The starting design was a 63-residue, three-helix minibinder lying across helices, a strand and a loop of an antibiotic biosynthesis monooxygenase from Hyphomonadaceae.

Target sequence: MIGVTAKLEIQDGKQEEFEAIAKELVAKVNANEEGCLMYQLFKTQNSKTSYVFMEQYNSIDAIITHGKTEYFQAAQQKLGGCLAGAPVIEMHDLIG

Starting binder: SEEEEEERRRRWENENLRKAREKLKRIEGADEEELREVIELIAFYSGPELIEILEEVEERLRQ

The predicted pose of the binder on its target:
């Protein structure tokens, strides 16, 4: 079991556009990816522009599959226009 | 400007893609922990170069 956090800073004024695209992606991941056990978007408390995707996969192959999906590729092209800084991505082992 | 912001994003993406390719060259075999680090560098991007890197990681895991 592999956890992934992707921390994102969004350009001020693009939060609605970002959230609309990201929520559609979340729905598609949860509907289509059996190897993805959790895929959710959070807005960081006390911030106007900080978000985090919290994800869990059953294997590294599931992460690779996620990255190759047509809907992830399409969403990322649109989401890239909303970013204010480089994403910070970390992988985590399940402990409990 | 939008053009300046997009160019800055492309620099981040290109730098991370470069780092991922360099790391893949240094990895010998199919060490999953090292291959995860490659994926971390590129996980939130898109495009044909990302797909190539993911496919190489996948191939190494099968060996």
């Amino acid at each position: 079991m592999i956890g992934v956090t992707a921390k994102l800073e969004i350009q001020d004024g693009k939060q609605e556009e970002f959230e609309a695209i990201a929520k559609e992606l979340v729905a598609k991941v949860n509907a289509n990816e059996e190897g993805c056990l959790m895929y959710q978007l959070f807005k960081t408390q006390n911030s106007k522009t900080s978000y985090v995707f919290m994800e869990q996969y059953n294997s590294i192959d599931a992460i690779i599959t996620h990255g190759k999906t047509e809907y992830f590729q399409a969403a990322q092209q649109k989401l890239g226009g909303c970013l204010a800084g480089a994403p910070v991505i970390e992988m985590h082992d399940l402990i409990g | 400007s939008e053009e300046e912001e997009e160019e800055r994003r492309r620099r981040w993406e290109n730098e991370n893609l470069r780092k991922a390719r360099e790391k893949l060259k240094r990895i010998e075999g199919a060490d999953e922990e090292e291959l995860r680090e490659v994926i971390e560098l590129i996980a939130f991007y898109s495009g044909p170069e990302l797909i190539e890197i993911l496919e190489e990681v996948e191939e190494r895991l099968r060996q």

Every statement about binding here rests on a predicted interface, with structures and outcomes computed rather than measured.

Binder helix 1 set R9 against target G80 and W12 against G85 and A86. Helix 2 covered target I60 and M91, with R36 forming a salt bridge to D93. The following loop placed F44 among target L8, F53, L83, P87 and I89, and helix 3 ran along target I64, G67 and K68.

## Design 1

R9Y/A30G strengthened predicted binding and became the working design. Tyrosine gave up arginine's hydrogen bond to the target G80 backbone but lay against both G80 and L83. Position 30 had no steady target contact either way. The ring plausibly suited this nonpolar patch, though glycine might also have eased the binder's turn.

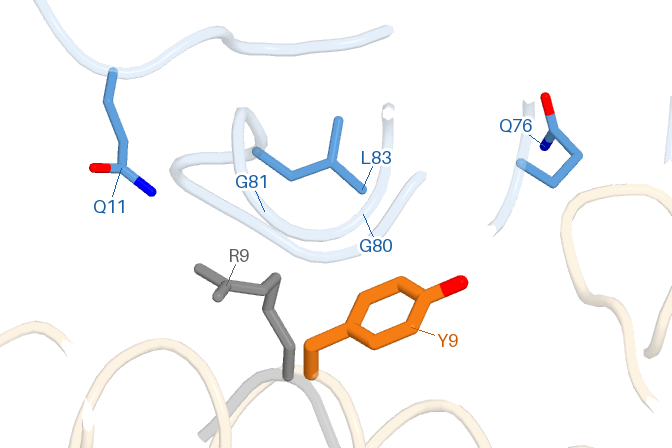
R9Y, with the old side chain gray, the new one orange, and target residues including G80 and L83 blue. The close-ups each come from a single predicted structure, whose polar contacts are dashed; the text counts only contacts that most of the models share.

## Design 2

R36Y/L54D scored far below the working design. No reliable pose emerged, leaving only the old contacts to reason from. The mutations removed the salt bridge to target D93 and put a charge where leucine had covered target I64, G67 and K68; either could have been costly.

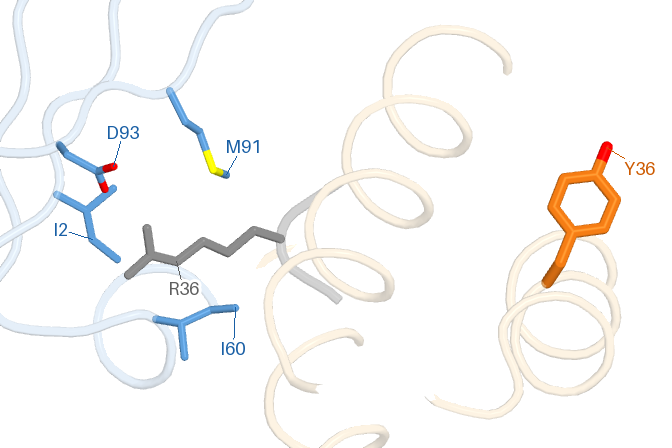
R36Y laid onto the working design's pose, beside target I2, I60, M91 and D93.

## Design 3

With E5Q/W12I/F44Y, predicted binding was much weaker. Q5 lost glutamate's salt bridge to target K14, and I12 reached only A86 where tryptophan had spanned target L83, G85 and A86. Y44 stayed in the pocket but brought a hydroxyl into largely nonpolar surroundings. Any of these might have contributed.

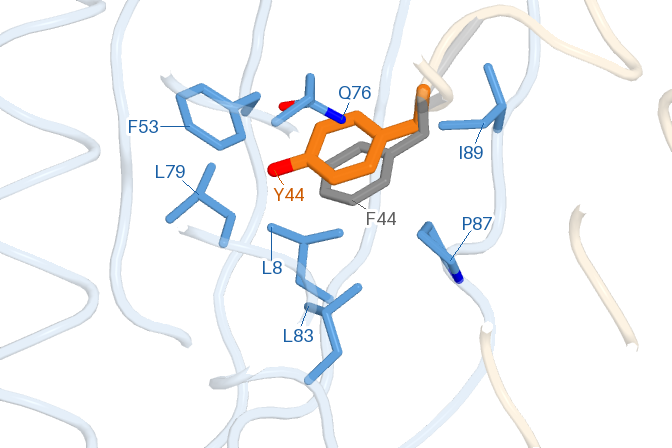
F44Y among target L8, F53, Q76, P87 and I89.

## Design 4

Y9R/G30A/L50R ranked about level with the working design and was not kept. This was the starting sequence plus L50R, so the new arginine apparently offset the two reversions. Where leucine had only grazed the target, R50 hydrogen-bonded to the G67 backbone and leaned on F72.

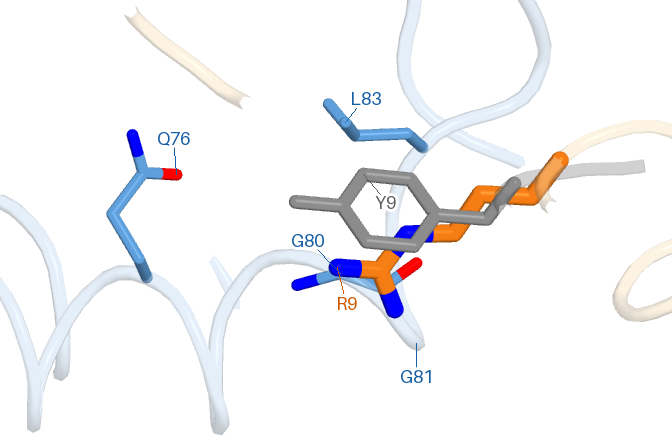
Y9R beside target Q76, G80, G81 and L83.

## Design 5

E5A came out ahead in the prediction and was carried forward. Glutamate had hydrogen-bonded to target Q11 and paired with K14. Alanine instead sat against target G81, while binder E2 took over the K14 salt bridge, despite approaching target E17. A small side chain probably fitted better against the exposed backbone of a glycine.

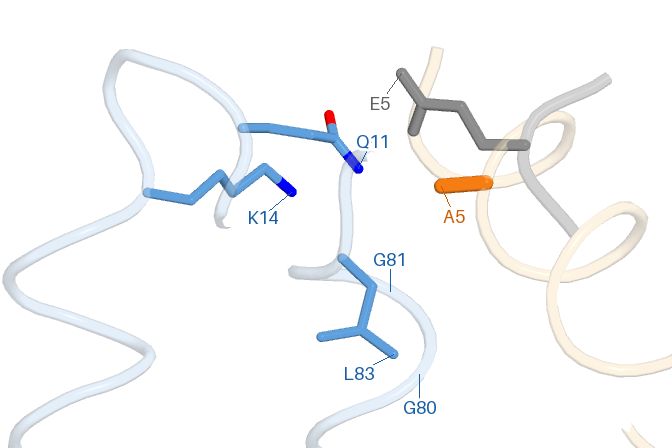
E5A near target Q11, K14 and G81.

## Design 6

I39Y/L54F was predicted to be very damaging. Y39 kept target M91 but traded I60 and I64 for I63, and F54 lost target K68. Binder E32 and R36 also left target I60, suggesting that one or both rings were too bulky for these closely fitted helices.

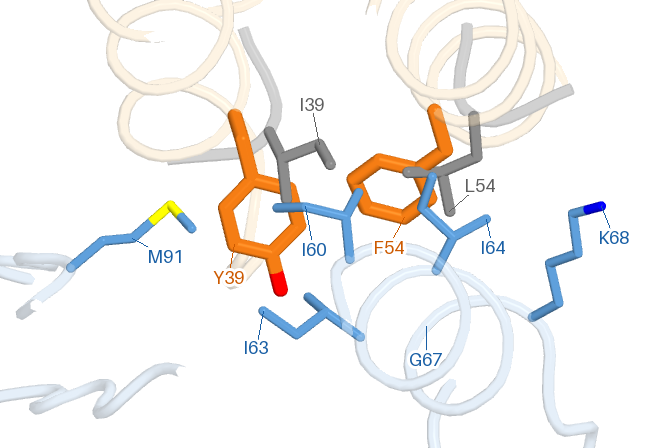
I39Y/L54F against target I60, I63, I64, K68 and M91.

## Design 7

R36E/F44D/S46L ranked far lower, and its placement was uncertain. In the previous pose, E36 would have faced the like charge of target D93, D44 would have entered a hydrophobic pocket, and L46 would have met polar Q73. Stripping water from aspartate seemed a likely cost.

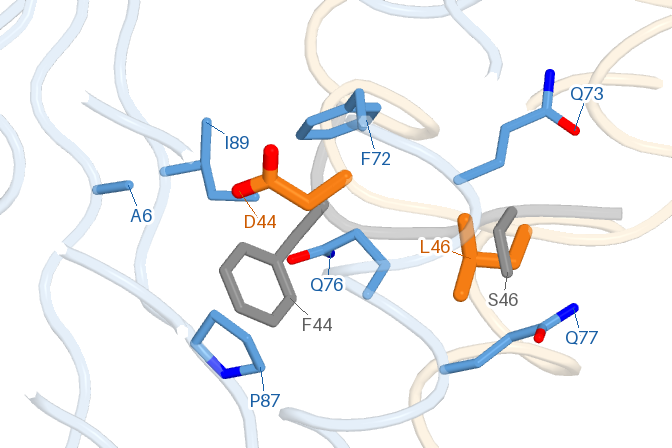
F44D/S46L with target Q73, Q76, P87 and I89.

## Design 8

S46D alone weakened predicted binding. Serine had touched target Q73, and aspartate reached Q76 and Q77 as well. However, binder A5 left target G81, and binder R8 lost its hydrogen bond to the L83 backbone. Accommodating the charge may have shifted helix 1.

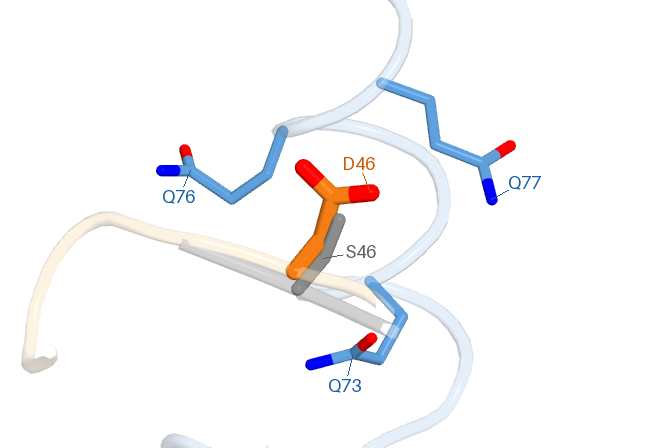
S46D beside target Q73, Q76 and Q77.

## Design 9

A5E/Y9R/E40R came out behind in the prediction. Restoring E5 undid an advantageous mutation, and R9 lost tyrosine's contact with target L83. On the target strand, R40 hydrogen-bonded to the I89 backbone where glutamate had bonded to that of M91. The reversions obscured whether this exchange mattered.

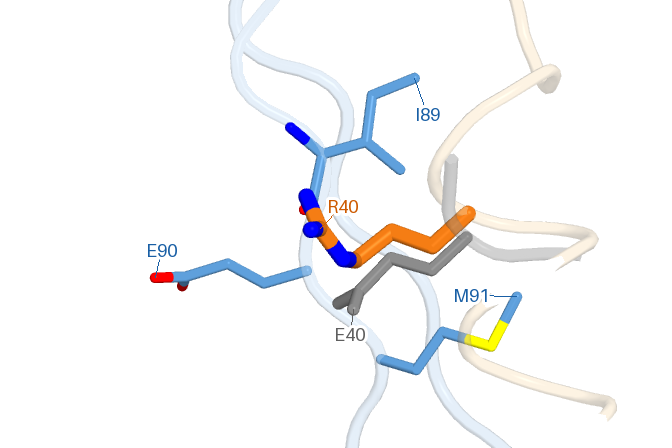
E40R along target I89, E90 and M91.

## Design 10

R36E/I39L/E55Q was predicted to be tolerated, leaving the working design in place. Salt bridges from these positions to target D93 and K68 disappeared, and E36 sat near D93's like charge. L39 kept target I64 and exchanged I60 and M91 for I63. Those charge pairs therefore looked dispensable, as exposed ones often are.

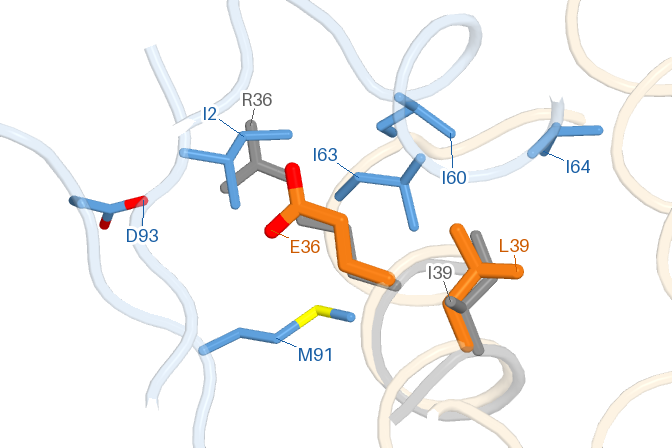
R36E/I39L near target I60, I63, I64, M91 and D93.

## Design 11

F44D/Y45L/E55R scored far below the working design. D44 retained the backbone hydrogen bond to target Q76 and contact with I89, but lost L8, L83 and P87. Position 45 remained peripheral, and R55 lost the pairing with target K68. As in design 7, a carboxylate at the hydrophobic pocket was the leading suspect.

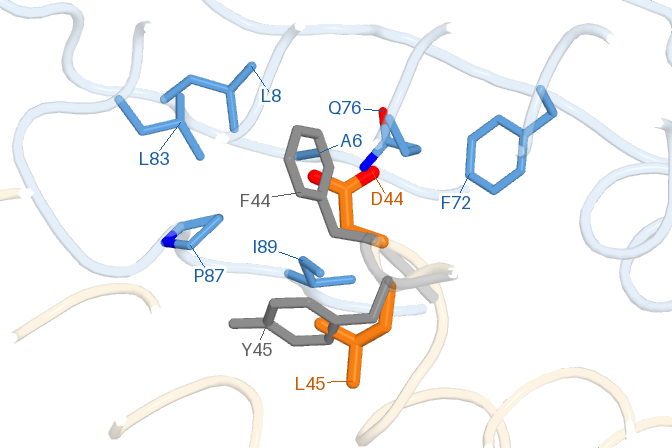
F44D/Y45L among target L8, F72, Q76, P87 and I89.

## Design 12

For Y9R/E32P/P48Y, predicted binding fell sharply. R9 again lost target L83, P32 only brushed target I60 where glutamate had rested against it, and position 48 made no steady contact. These modest changes hardly explained the drop; adding one proline and removing another may have disturbed the backbone.

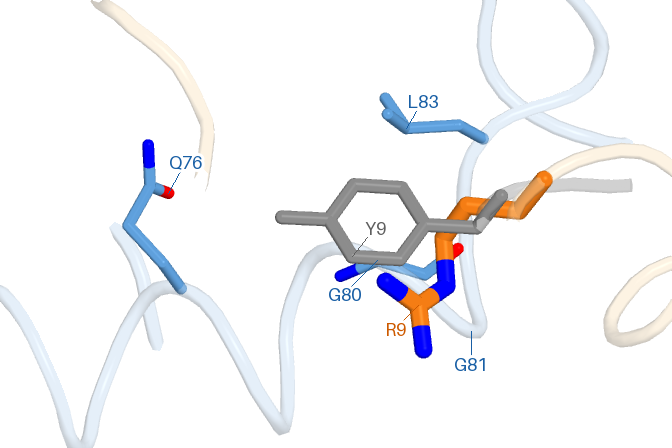
Y9R with target G80, G81 and L83.

## Design 13

E15V/L35M/F44A ranked higher and became the working design. V15 made no steady contact, and M35 just reached target I60. A44 gave up target L8 and L83 but kept P87, I89 and the backbone bond to Q76, while binder A43 gained contact with I89. Filling the pocket was evidently unnecessary in the prediction, although the gain could not be assigned to one mutation.

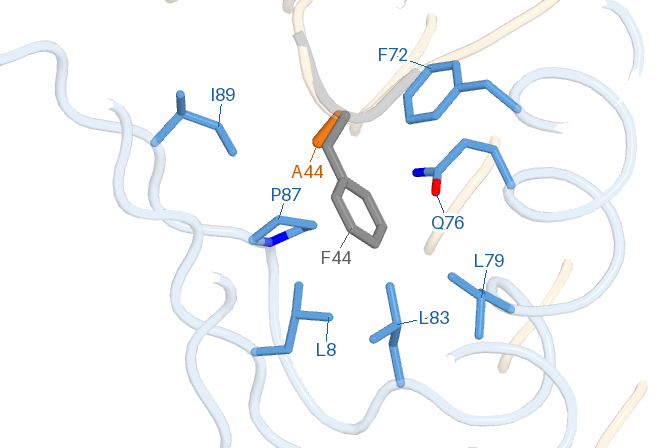
F44A among target L8, Q76, L83, P87 and I89.

## Design 14

M35V made predicted binding much weaker. Both residues merely skimmed target I60, but nearby binder I39 lost target I60 and I64, and E40 lost I89. Valine is beta-branched and favors helices less than methionine or leucine, so it may have altered how helix 2 sat.

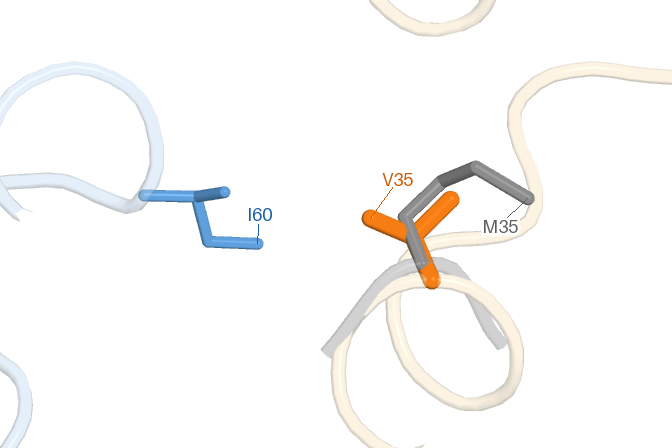
M35V beside target I60.

## Design 15

E32P/G47P came out far behind in the prediction, without a dependable pose. E32 had touched target I60, and the G47 backbone had hydrogen-bonded to target Q73. Proline lacks an amide hydrogen and glycine's flexibility, so it could have disrupted the loop. E32P, shared with design 12, was also suspect.

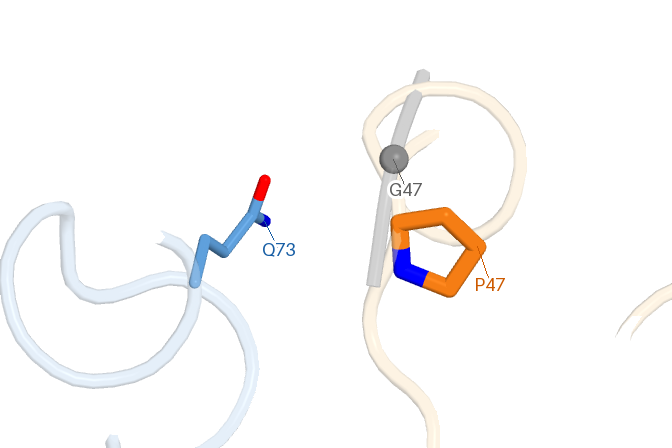
G47P beside target Q73.

## Design 16

W12V was predicted to be highly damaging. Tryptophan had spread across target L83, G85, A86 and P87, whereas valine reached only A86. This loop seemed to need a broad, flat partner, which would also fit the result with W12I in design 3.

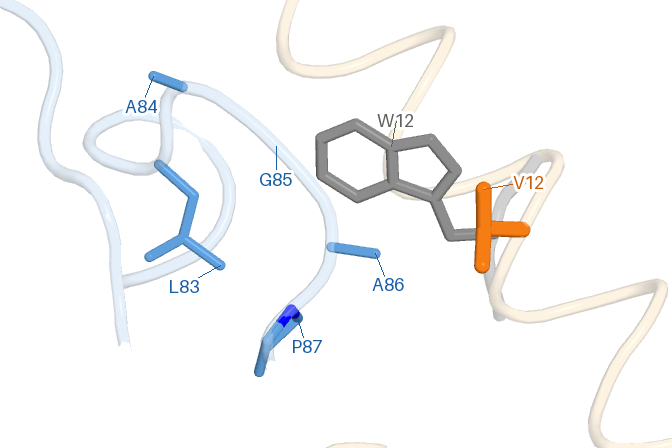
W12V over target L83, A84, G85, A86 and P87.

## Design 17

I51S/L54M ranked lower than the working design. Serine lost isoleucine's contact with target K68, while methionine kept I64 and K68 but lost G67. Reduced nonpolar cover of this helix, including lysine's aliphatic stem, was a plausible cause.

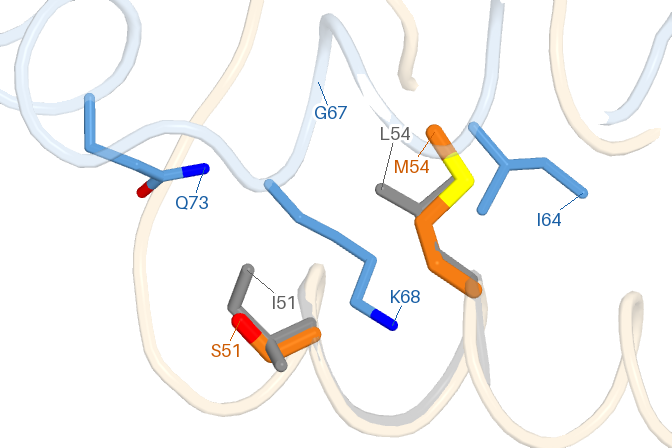
I51S/L54M along target I64, G67, K68 and Q73.

## What the target wants

The best was design 13, which ranked far above the start and carried E5A/R9Y/E15V/A30G/L35M/F44A.

Final binder: SEEEAEERYRRWENVNLRKAREKLKRIEGGDEEEMREVIELIAAYSGPELIEILEEVEERLRQ

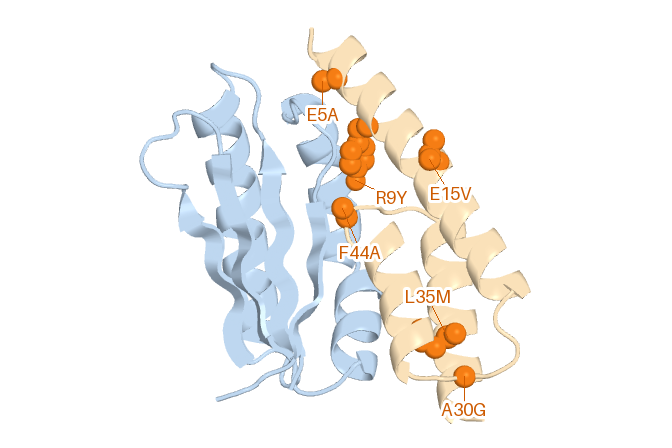
The final complex, with the target pale blue, the binder pale orange, and side chains differing from the start as orange spheres.

On binder helix 1, the predictions favored a small residue at 5 against target G81 and a broad tryptophan at 12 across the L83–P87 loop, each supported by a single mutation. Tyrosine at 9 was favored less certainly. Around target I60, I64 and K68, they favored aliphatic side chains at binder 39, 51 and 54, backed by methionine rather than valine at 35. The salt bridges from binder 36 and 55 appeared optional.

In the binder loop, the favored arrangement had backbone hydrogen bonds from 44 and 47 to target Q76 and Q73, with alanine sufficient at 44. The predictions disfavored shrinking W12 or placing aspartate at 46. On evidence from combined mutations only, they also argued against aspartate at 44 or 54, aromatic rings at 39 and 54, and proline at 32 or 47.